Substitutions in a minibinder against a Bacteroidota restriction endonuclease

The target was a restriction endonuclease from Bacteroidota, possibly a single domain of it.

Target sequence: MPLNQIKVYNQFLELPHLNEPQRAASLRAIFNRDIESNDTLAFRTKKIRPIKNADGQPALDVLFDHLTKAAIEIKDSDGKIIKKRSDWDDGRCLRLHWVKHHIEERKADGFVVFSYIDRIKGRGDVPRTYLYDQAEQYVVVLEPYTVTADYYLITAFHLTKDKGGTKQIAQKLAQKLDAVL

Starting binder sequence: GREEEMEKAEKIFDSLSEKDQEKLFKYLDDPEKLAEFLKEKGYPEYEDPKLRMSLMQGLVEMQYYEGF

Computed backbone of the complex, before any changes:
């Protein structure tokens, strides 16, 4: 726990020797420091906010899951495919402290910022802004909120070739908007 | 828990036409219209405000789903 508080980019958090409660507490402490309790977190002078729950309150548990867990597809008892974020994703967990580093644009080289219109089922065409660390294959995803000039922090992840994410991000970059939104 | 509510929301969402899926997200700001809409679609249990709030939370989470 305290050891992980001093980790910097591009070091990984030390998680393999922690039991489940210790791992969760260590990740929550980083999340609290960098995001939940960080009133100054901003991208290019615009405030970063978590998404909101249905009751209008910050959806901090949802954001934490996006930053530490990947969606996986499993079959329920009826054989239907469902999606879950129930298991830790090591790539996300080890790099959790990288989220703030990249939002603050502290990486000088091998780092690209672009916007792309994503088609989201039920929402239609949604602009998203990608903070893409090409050298480390790490992505932070923001959603611009033009009414208040803020950004929602949506997710962050490490790309691997075996999951197809490297191709997906390259395709989005090739079709980027002319401006960062 | 929250995982179970996400599963329920996803099943209902997938049971609807593309047009009705868009209505579902539009009604997140109007819980009583959401309840009426769901009743028409065969889900009258969401007249219960507690169940409805849980479903609405699952729908919020689906809006920000990435798939990565």
């Amino acid at each position: 726990m305290p050891l992980n508080q001093i980790k910097v980019y591009n070091q990984f958090l030390e998680l393999p020797h922690l039991n489940e409660p210790q791992r969760a507490a260590s990740l929550r402490a980083i999340f609290n420091r960098d995001i939940e309790s960080n009133d100054t977190l901003a991208f290019r002078t615009k405030k970063i906010r978590p998404i909101k729950n249905a009751d209008g309150q910050p959806a901090l548990d949802v954001l934490f899951d996006h930053l530490t867990k990947a969606a996986i597809e499993i079959k329920d008892s009826d054989g239907k495919i469902i999606k879950k974020r129930s298991d830790w994703d090591d790539g996300r967990c080890l790099r959790l402290h990288w989220v703030k580093h990249h939002i603050e644009e502290r990486k000088a080289d091998g780092f690209v910022v672009f916007s792309y219109i994503d088609r989201i089922k039920g929402r239609g065409d949604v602009p998203r802004t990608y903070l893409y660390d090409q050298a480390e294959q790490y992505v932070v995803v923001l959603e611009p909120y033009t009414v208040t000039a803020d950004y929602y922090l949506i997710t962050a992840f490490h790309l691997t070739k075996d999951k197809g994410g490297t191709k997906q991000i390259a395709q989005k970059l090739a079709q980027k908007l002319d401006a960062v939104l | 828990g929250r995982e179970e509510e996400m599963e329920k929301a996803e099943k209902i969402f997938d049971s609807l036409s593309e047009k009705d899926q868009e209505k579902l997200f539009k009604y997140l700001d109007d819980p009583e219209k959401l309840a009426e809409f769901l009743k028409e679609k065969g889900y009258p249990e969401y007249e219960d405000p507690k169940l409805r709030m849980s479903l609405m939370q699952g729908l919020v989470e689906m809006q920000y789903y990435e798939g990565f």

All structures and binding effects here were computed, and only experiments could confirm them.

We began with p.Phe13Tyr + p.Val60Ala in the binder, whose predicted effect on binding was essentially nil. Phe13 had rested against target Lys121 and Gly122, and Val60 against target Asn53 and Ala54. The candidate could not be placed reliably on the target, so its contacts offered no explanation, and we kept the starting design.

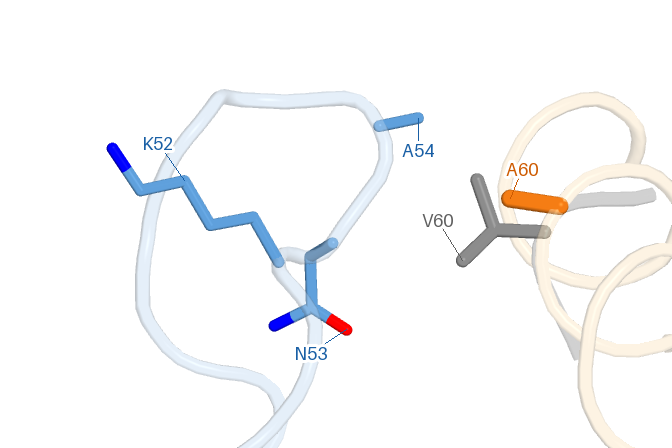
The binder's p.Val60Ala near target Lys52, Asn53 and Ala54, with the old side chain gray, the new one orange and target residues blue. In every panel, a dashed line is a polar contact in that particular model; only those that persist from model to model count as bonds in the text.

With p.Arg2Asn + p.Met56Ser, predicted association seemed to hold. Binder Arg2 had formed a salt bridge with target Asp65, which neutral asparagine cannot do, while Met56 had only grazed target Ala54. The new binding arrangement was uncertain, and neither substitution was retained.

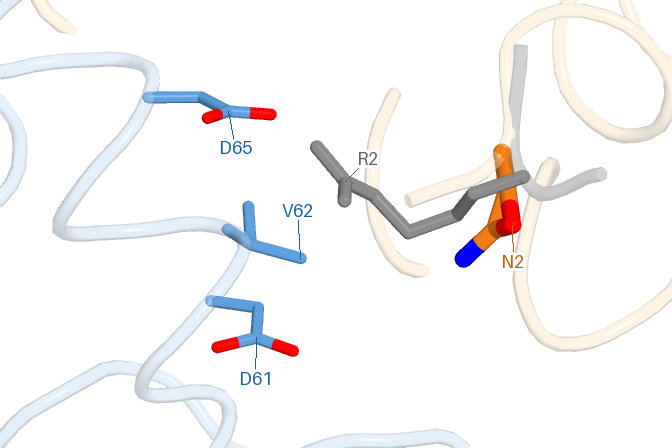
The p.Arg2Asn variant laid onto the earlier pose, beside target Asp61, Val62 and Asp65.

Judged against the starting design, p.Arg2His + p.Phe68Thr had a looser predicted hold. Besides Arg2, it replaced the binder's terminal ring, which had lain against target Phe157, Leu159, Gln168 and Lys172. Threonine offers much less surface, but without a trustworthy pose that explanation remained a guess. We left the pair behind.

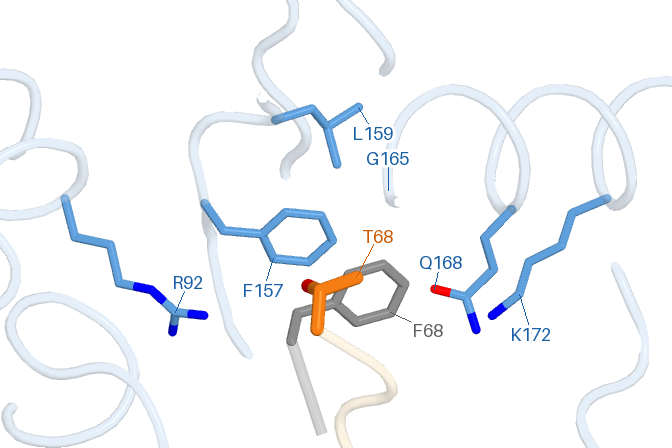
The p.Phe68Thr site, with target Arg92, Phe157, Leu159, Gln168 and Lys172.

The predicted effect of p.Phe13Val + p.Glu66Ser was strongly favorable. In the binder's first helix, Val13 only brushed target Lys121 and Gly122, where the ring had packed. In its tail, Ser66 lightly touched target Arg85, Arg128, Ile154 and Thr155, whereas glutamate had leaned on Thr155.

Elsewhere, binder Asp14 gained a salt bridge to target Lys80, and binder Arg2 and Gln21 hydrogen-bonded to the target backbone at Asp61 and Gly122, respectively, although Val60 lost target Ala54. The smaller side chains may have let their neighbors settle better, but we could not credit either alone. This became the best design so far.

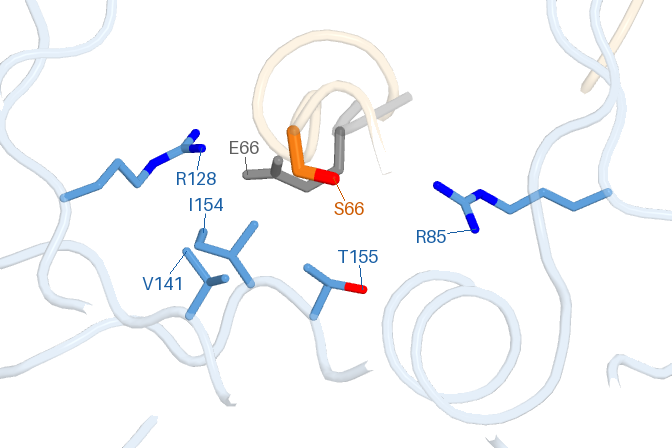
The p.Glu66Ser site, with target Arg85, Arg128, Ile154 and Thr155.

With p.Gln63Tyr + p.Tyr64Asp, modelled association deteriorated sharply. Both positions lay in the binder's fourth helix. Gln63 had touched target Ile51 and made backbone hydrogen bonds with Arg123 and Arg128. Tyr64 had nestled among target Ile51, Val62, Leu63, His66 and Ile154, also hydrogen-bonding to the Ile51 backbone. No dependable pose emerged, but a short, charged aspartate would be expected to suit that largely nonpolar patch poorly. The pair was dropped.

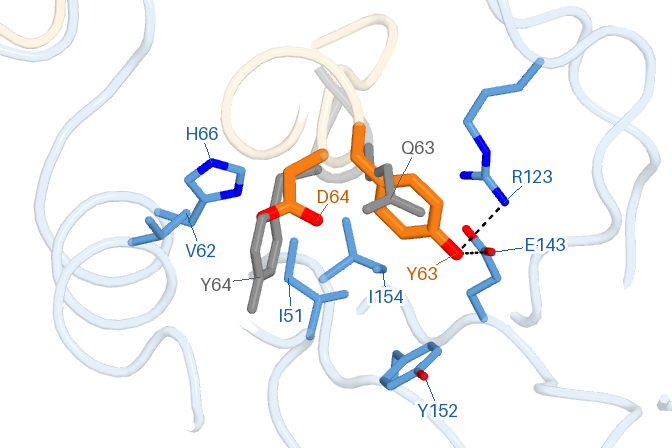
The p.Gln63Tyr + p.Tyr64Asp sites, with target Ile51, Val62, His66, Arg123 and Ile154.

Against the best design so far, p.Arg2Leu + p.Tyr64Glu had a much looser predicted hold and was also discarded. Leucine could not reproduce Arg2's bonds to target Asp61 and Asp65, and glutamate again put charge in place of the aromatic ring. Its placement, too, was unresolved, so these reasons were chemical inference.

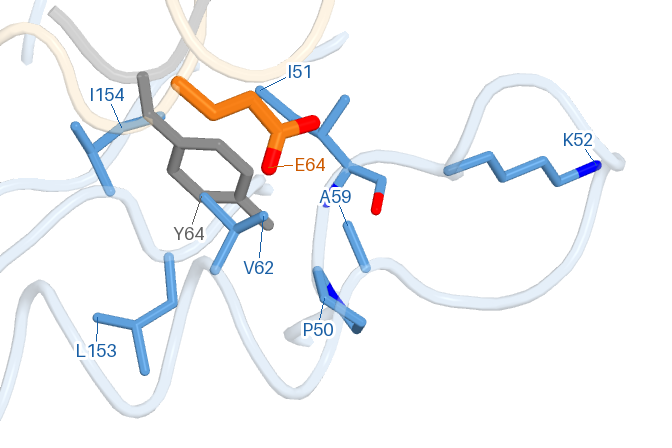
The p.Tyr64Glu variant laid onto the earlier pose, near target Ile51, Ala59, Val62 and Ile154.

For p.Glu7Asp + p.Phe68His, the computed effect on binding was favorable. Binder Glu7 had sat close to the like charge of target Asp76, and the shorter aspartate kept its packing on target Ile82, perhaps with less repulsion. His68 retained a backbone hydrogen bond with target Arg85 but lost the one with Arg92, and lay against Thr155 instead of the surface around Phe157.

The binder also shifted. Its Glu3 reached the target backbone at Arg85 and Ser86, while its Glu18 lost a salt bridge to target Arg119, and the recently gained hydrogen bonds of Arg2 and Gln21 disappeared. These trades did not clearly explain the gain, but both substitutions went forward.

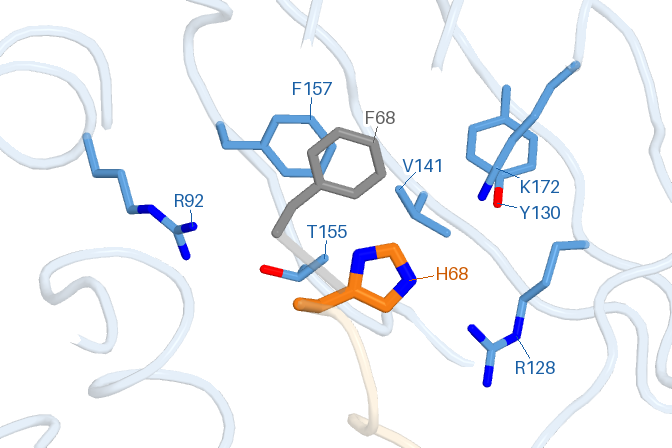
The p.Phe68His site, with target Arg92, Thr155, Phe157 and Lys172.

With p.Arg2Phe + p.Met62Leu, predicted association seemed to weaken. Binder Phe2 lay against target Asp61 and Val62 but gave up the salt bridge to Asp65. Leu62, like the binder's methionine before it, scarcely reached target Ile120 and Lys121. The lost charge pair may have contributed, as may Glu3's lost contacts with target Ser86. We kept the previous design.

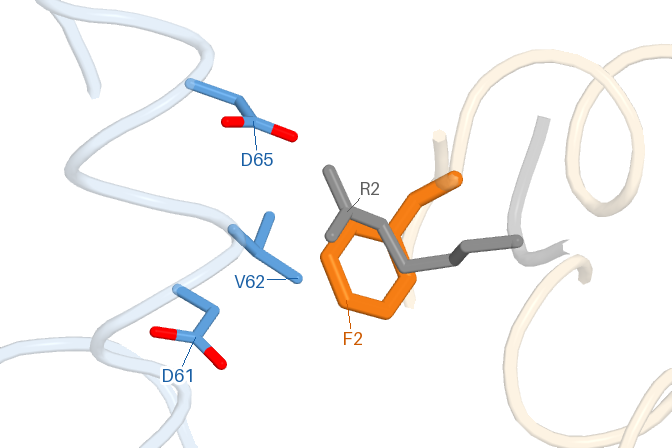
The p.Arg2Phe site, with target Asp61, Val62 and Asp65.

Compared with the best design so far, p.Gln21Ser + p.Glu22Gln had a firmer predicted hold. In the binder's second helix, Gln21 had only skimmed target Lys121, and Glu22 had no lasting partner. Now Ser21 sat against target Gly122, while Gln22 made a backbone-to-backbone hydrogen bond with that glycine, packed on target Arg123 and hydrogen-bonded to its backbone. A small residue beside a neutral amide plausibly allowed a closer approach to this loop.

The pose moved again, and binder Glu10, Lys11 and Glu18 gained salt bridges to target Lys80, Asp78 and Arg119, respectively, as Glu3 released target Arg85 and Ser86. This candidate became the best design so far.

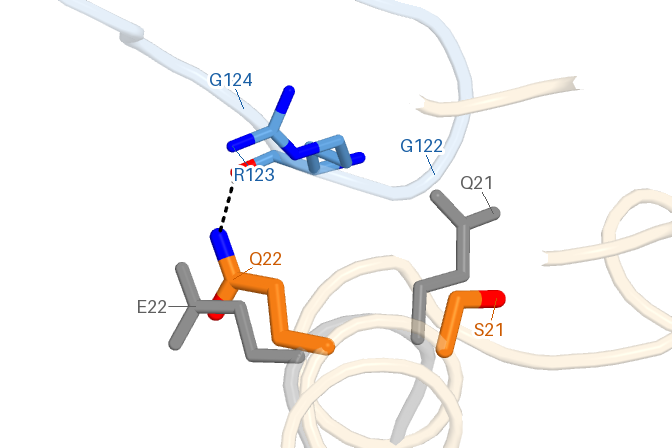
The p.Gln21Ser + p.Glu22Gln sites by target Gly122, Arg123 and Gly124, with the old binder laid onto the new pose.

The predicted effect of p.Tyr64Asn + p.Gly67Ala was strongly unfavorable. Of the binder tyrosine's broad contacts, Asn64 kept only packing on target Ile51, losing even the hydrogen bond there. Ala67, like glycine, hardly met target Lys83. Because asparagine is neutral, the result suggested that losing the ring mattered even without added charge. Neither substitution was kept.

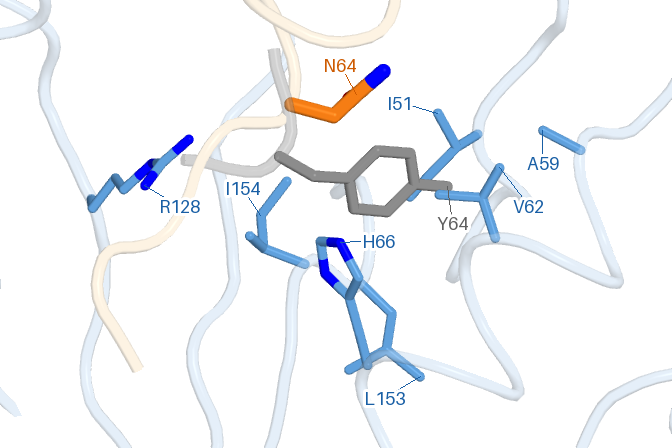
The p.Tyr64Asn site, with target Ile51, Ala59, Val62, His66 and Ile154.

With p.Phe25Tyr + p.Gln57Lys, computed association fell off steeply, and the pair was set aside. Binder Tyr25 kept target Arg123 but lost Gly122, as did the backbone hydrogen bond from Gln22. Binder Gln57 had hydrogen-bonded to target Asn53 and the Ala54 backbone, whereas lysine merely grazed Ala54. An amide can both donate and accept hydrogen bonds, which may explain its better fit there.

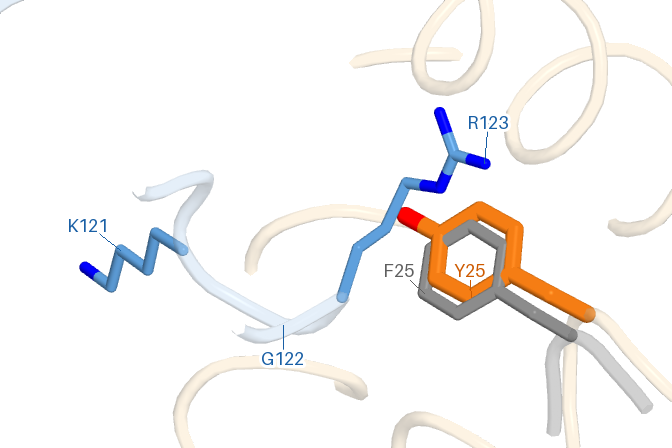
The p.Phe25Tyr site, with target Lys121, Gly122 and Arg123.

Next to the best design so far, p.Glu3Ser + p.Glu10Ala had a far looser modelled hold. Binder Ser3 still touched target Lys84, but Ala10 made no stable contact where glutamate had bridged target Lys80 and Lys121. Stripping acidic groups from a helix facing these lysines probably cost attraction, so both glutamates stayed.

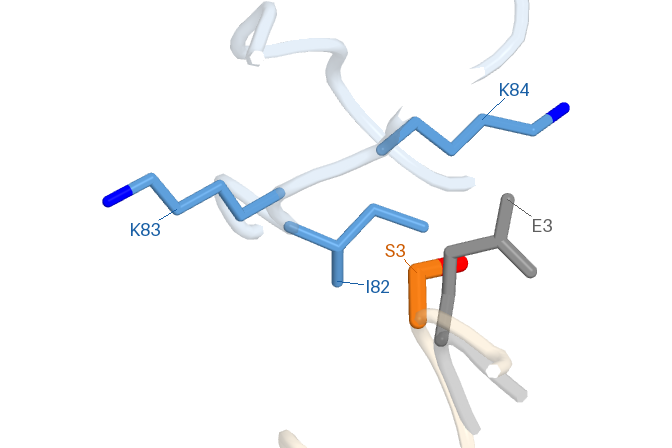
The p.Glu3Ser site, with target Ile82, Lys83 and Lys84.

For p.Met53Tyr + p.Gln63His, the predicted effect was markedly unfavorable. Binder Tyr53 added target Asp55 to the existing Ala54 contact. His63 kept glutamine's contacts, added packing on target Arg123 and Tyr152, and hydrogen-bonded to Arg123 and Glu143. Although binder Lys11 lost its salt bridge to target Asp76, the contacts did not account for so large a decline. The candidate was dropped.

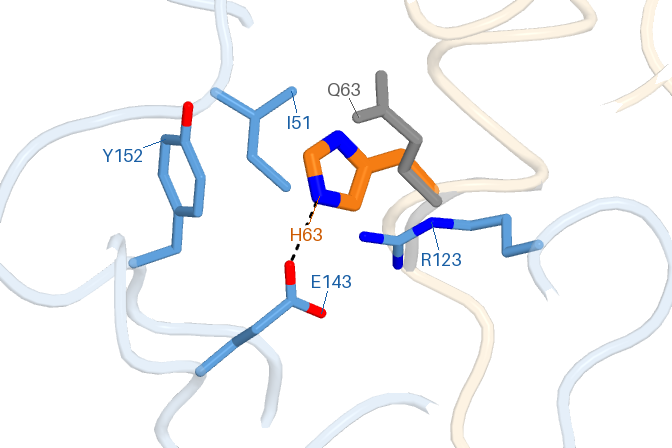
The p.Gln63His site, with target Ile51, Arg123, Glu143 and Tyr152.

With p.Arg2His + p.Val13Ile, predicted association appeared to deteriorate. Binder His2 found no steady partner, abandoning target Val62 and Asp65. Ile13 packed more fully than valine on target Lys121 and Gly122, but binder Met62 lost Lys121. The extra packing apparently did not make up for the losses, and we retained neither substitution.

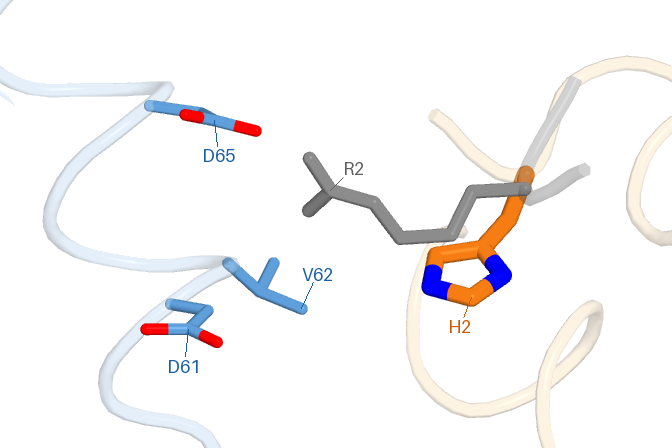
The p.Arg2His site, with target Asp61, Val62 and Asp65.

Measured against the best design so far in the model, p.Met53Glu + p.Met56Glu had a looser hold. Both binder methionines had touched target Ala54, and only Glu56 still did. Binder Glu10 also lost its salt bridge to target Lys80. Carboxylates may be poor partners for an alanine next to target Asp55, and the methionines stayed.

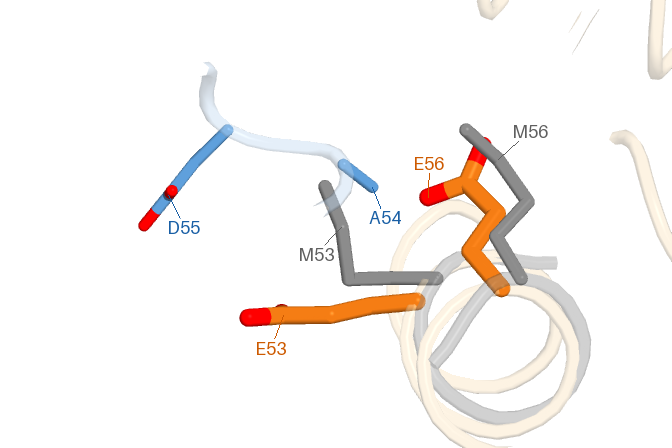
The p.Met53Glu + p.Met56Glu sites, with target Ala54 and Asp55.

The computed effect of p.Met53Asn + p.Val60Ile was unfavorable. Binder Asn53 hardly reached target Ala54, while Ile60 added that alanine to valine's contacts with target Lys52 and Asn53. Methionine's flexible, nonpolar chain may fit this loop better, though the pairing left the cause open. This candidate was not adopted.

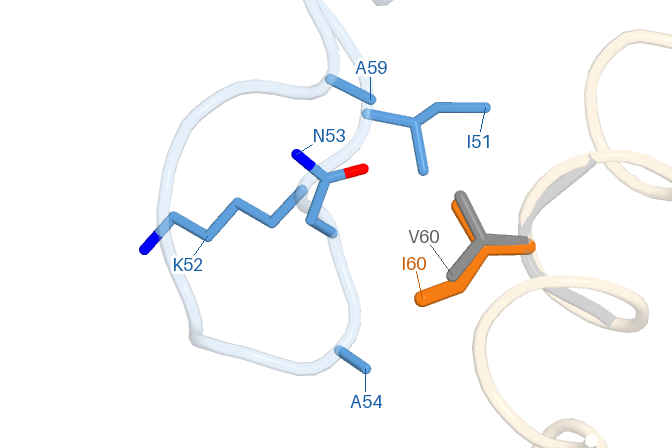
The p.Val60Ile site, with target Lys52, Asn53 and Ala54.

The best design overall therefore carried p.Glu7Asp + p.Phe13Val + p.Gln21Ser + p.Glu22Gln + p.Glu66Ser + p.Phe68His. Its predicted binding was far better than the starting design's, and its interface was modelled with confidence.

Final binder sequence: GREEEMDKAEKIVDSLSEKDSQKLFKYLDDPEKLAEFLKEKGYPEYEDPKLRMSLMQGLVEMQYYSGH

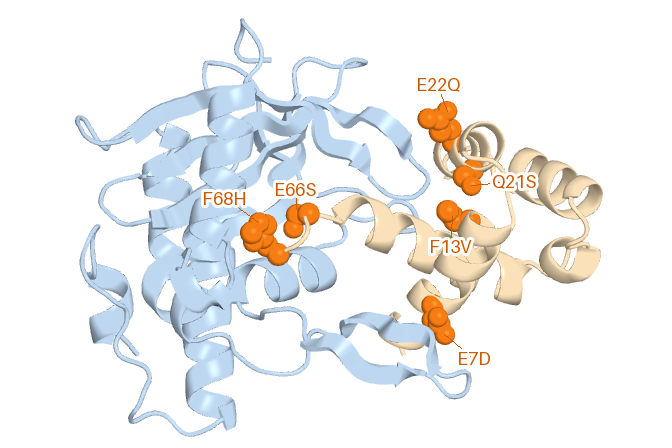
The final complex, with the target pale blue, the binder pale orange and side chains that differ from the start as orange spheres.

So what did this target want? The predictions favored an aromatic anchor at binder position 64, filling the patch around target Ile51, Val62 and Ile154. Every candidate with a smaller polar or acidic residue there fared far worse. They also favored complementary charges, with binder Glu10, Asp14 and Glu18 facing target Lys80, Lys121 and Arg119, binder Lys11 facing target Asp76 and Asp78, and binder Arg2 facing target Asp65.

Around target Gly122 and Arg123, the favored binder had compact Val13 and Ser21, neutral Gln22 and aromatic Phe25. Along target Lys52 to Ala54, it kept nonpolar Met53, Met56 and Val60 and the amide of Gln57, and its tail carried Ser66 and His68. The predictions argued against removing the first helix's acidic groups, putting rings at binder position 63, or adding bulk merely to gain contacts. Since substitutions always came in pairs, each single-position preference remained an inference.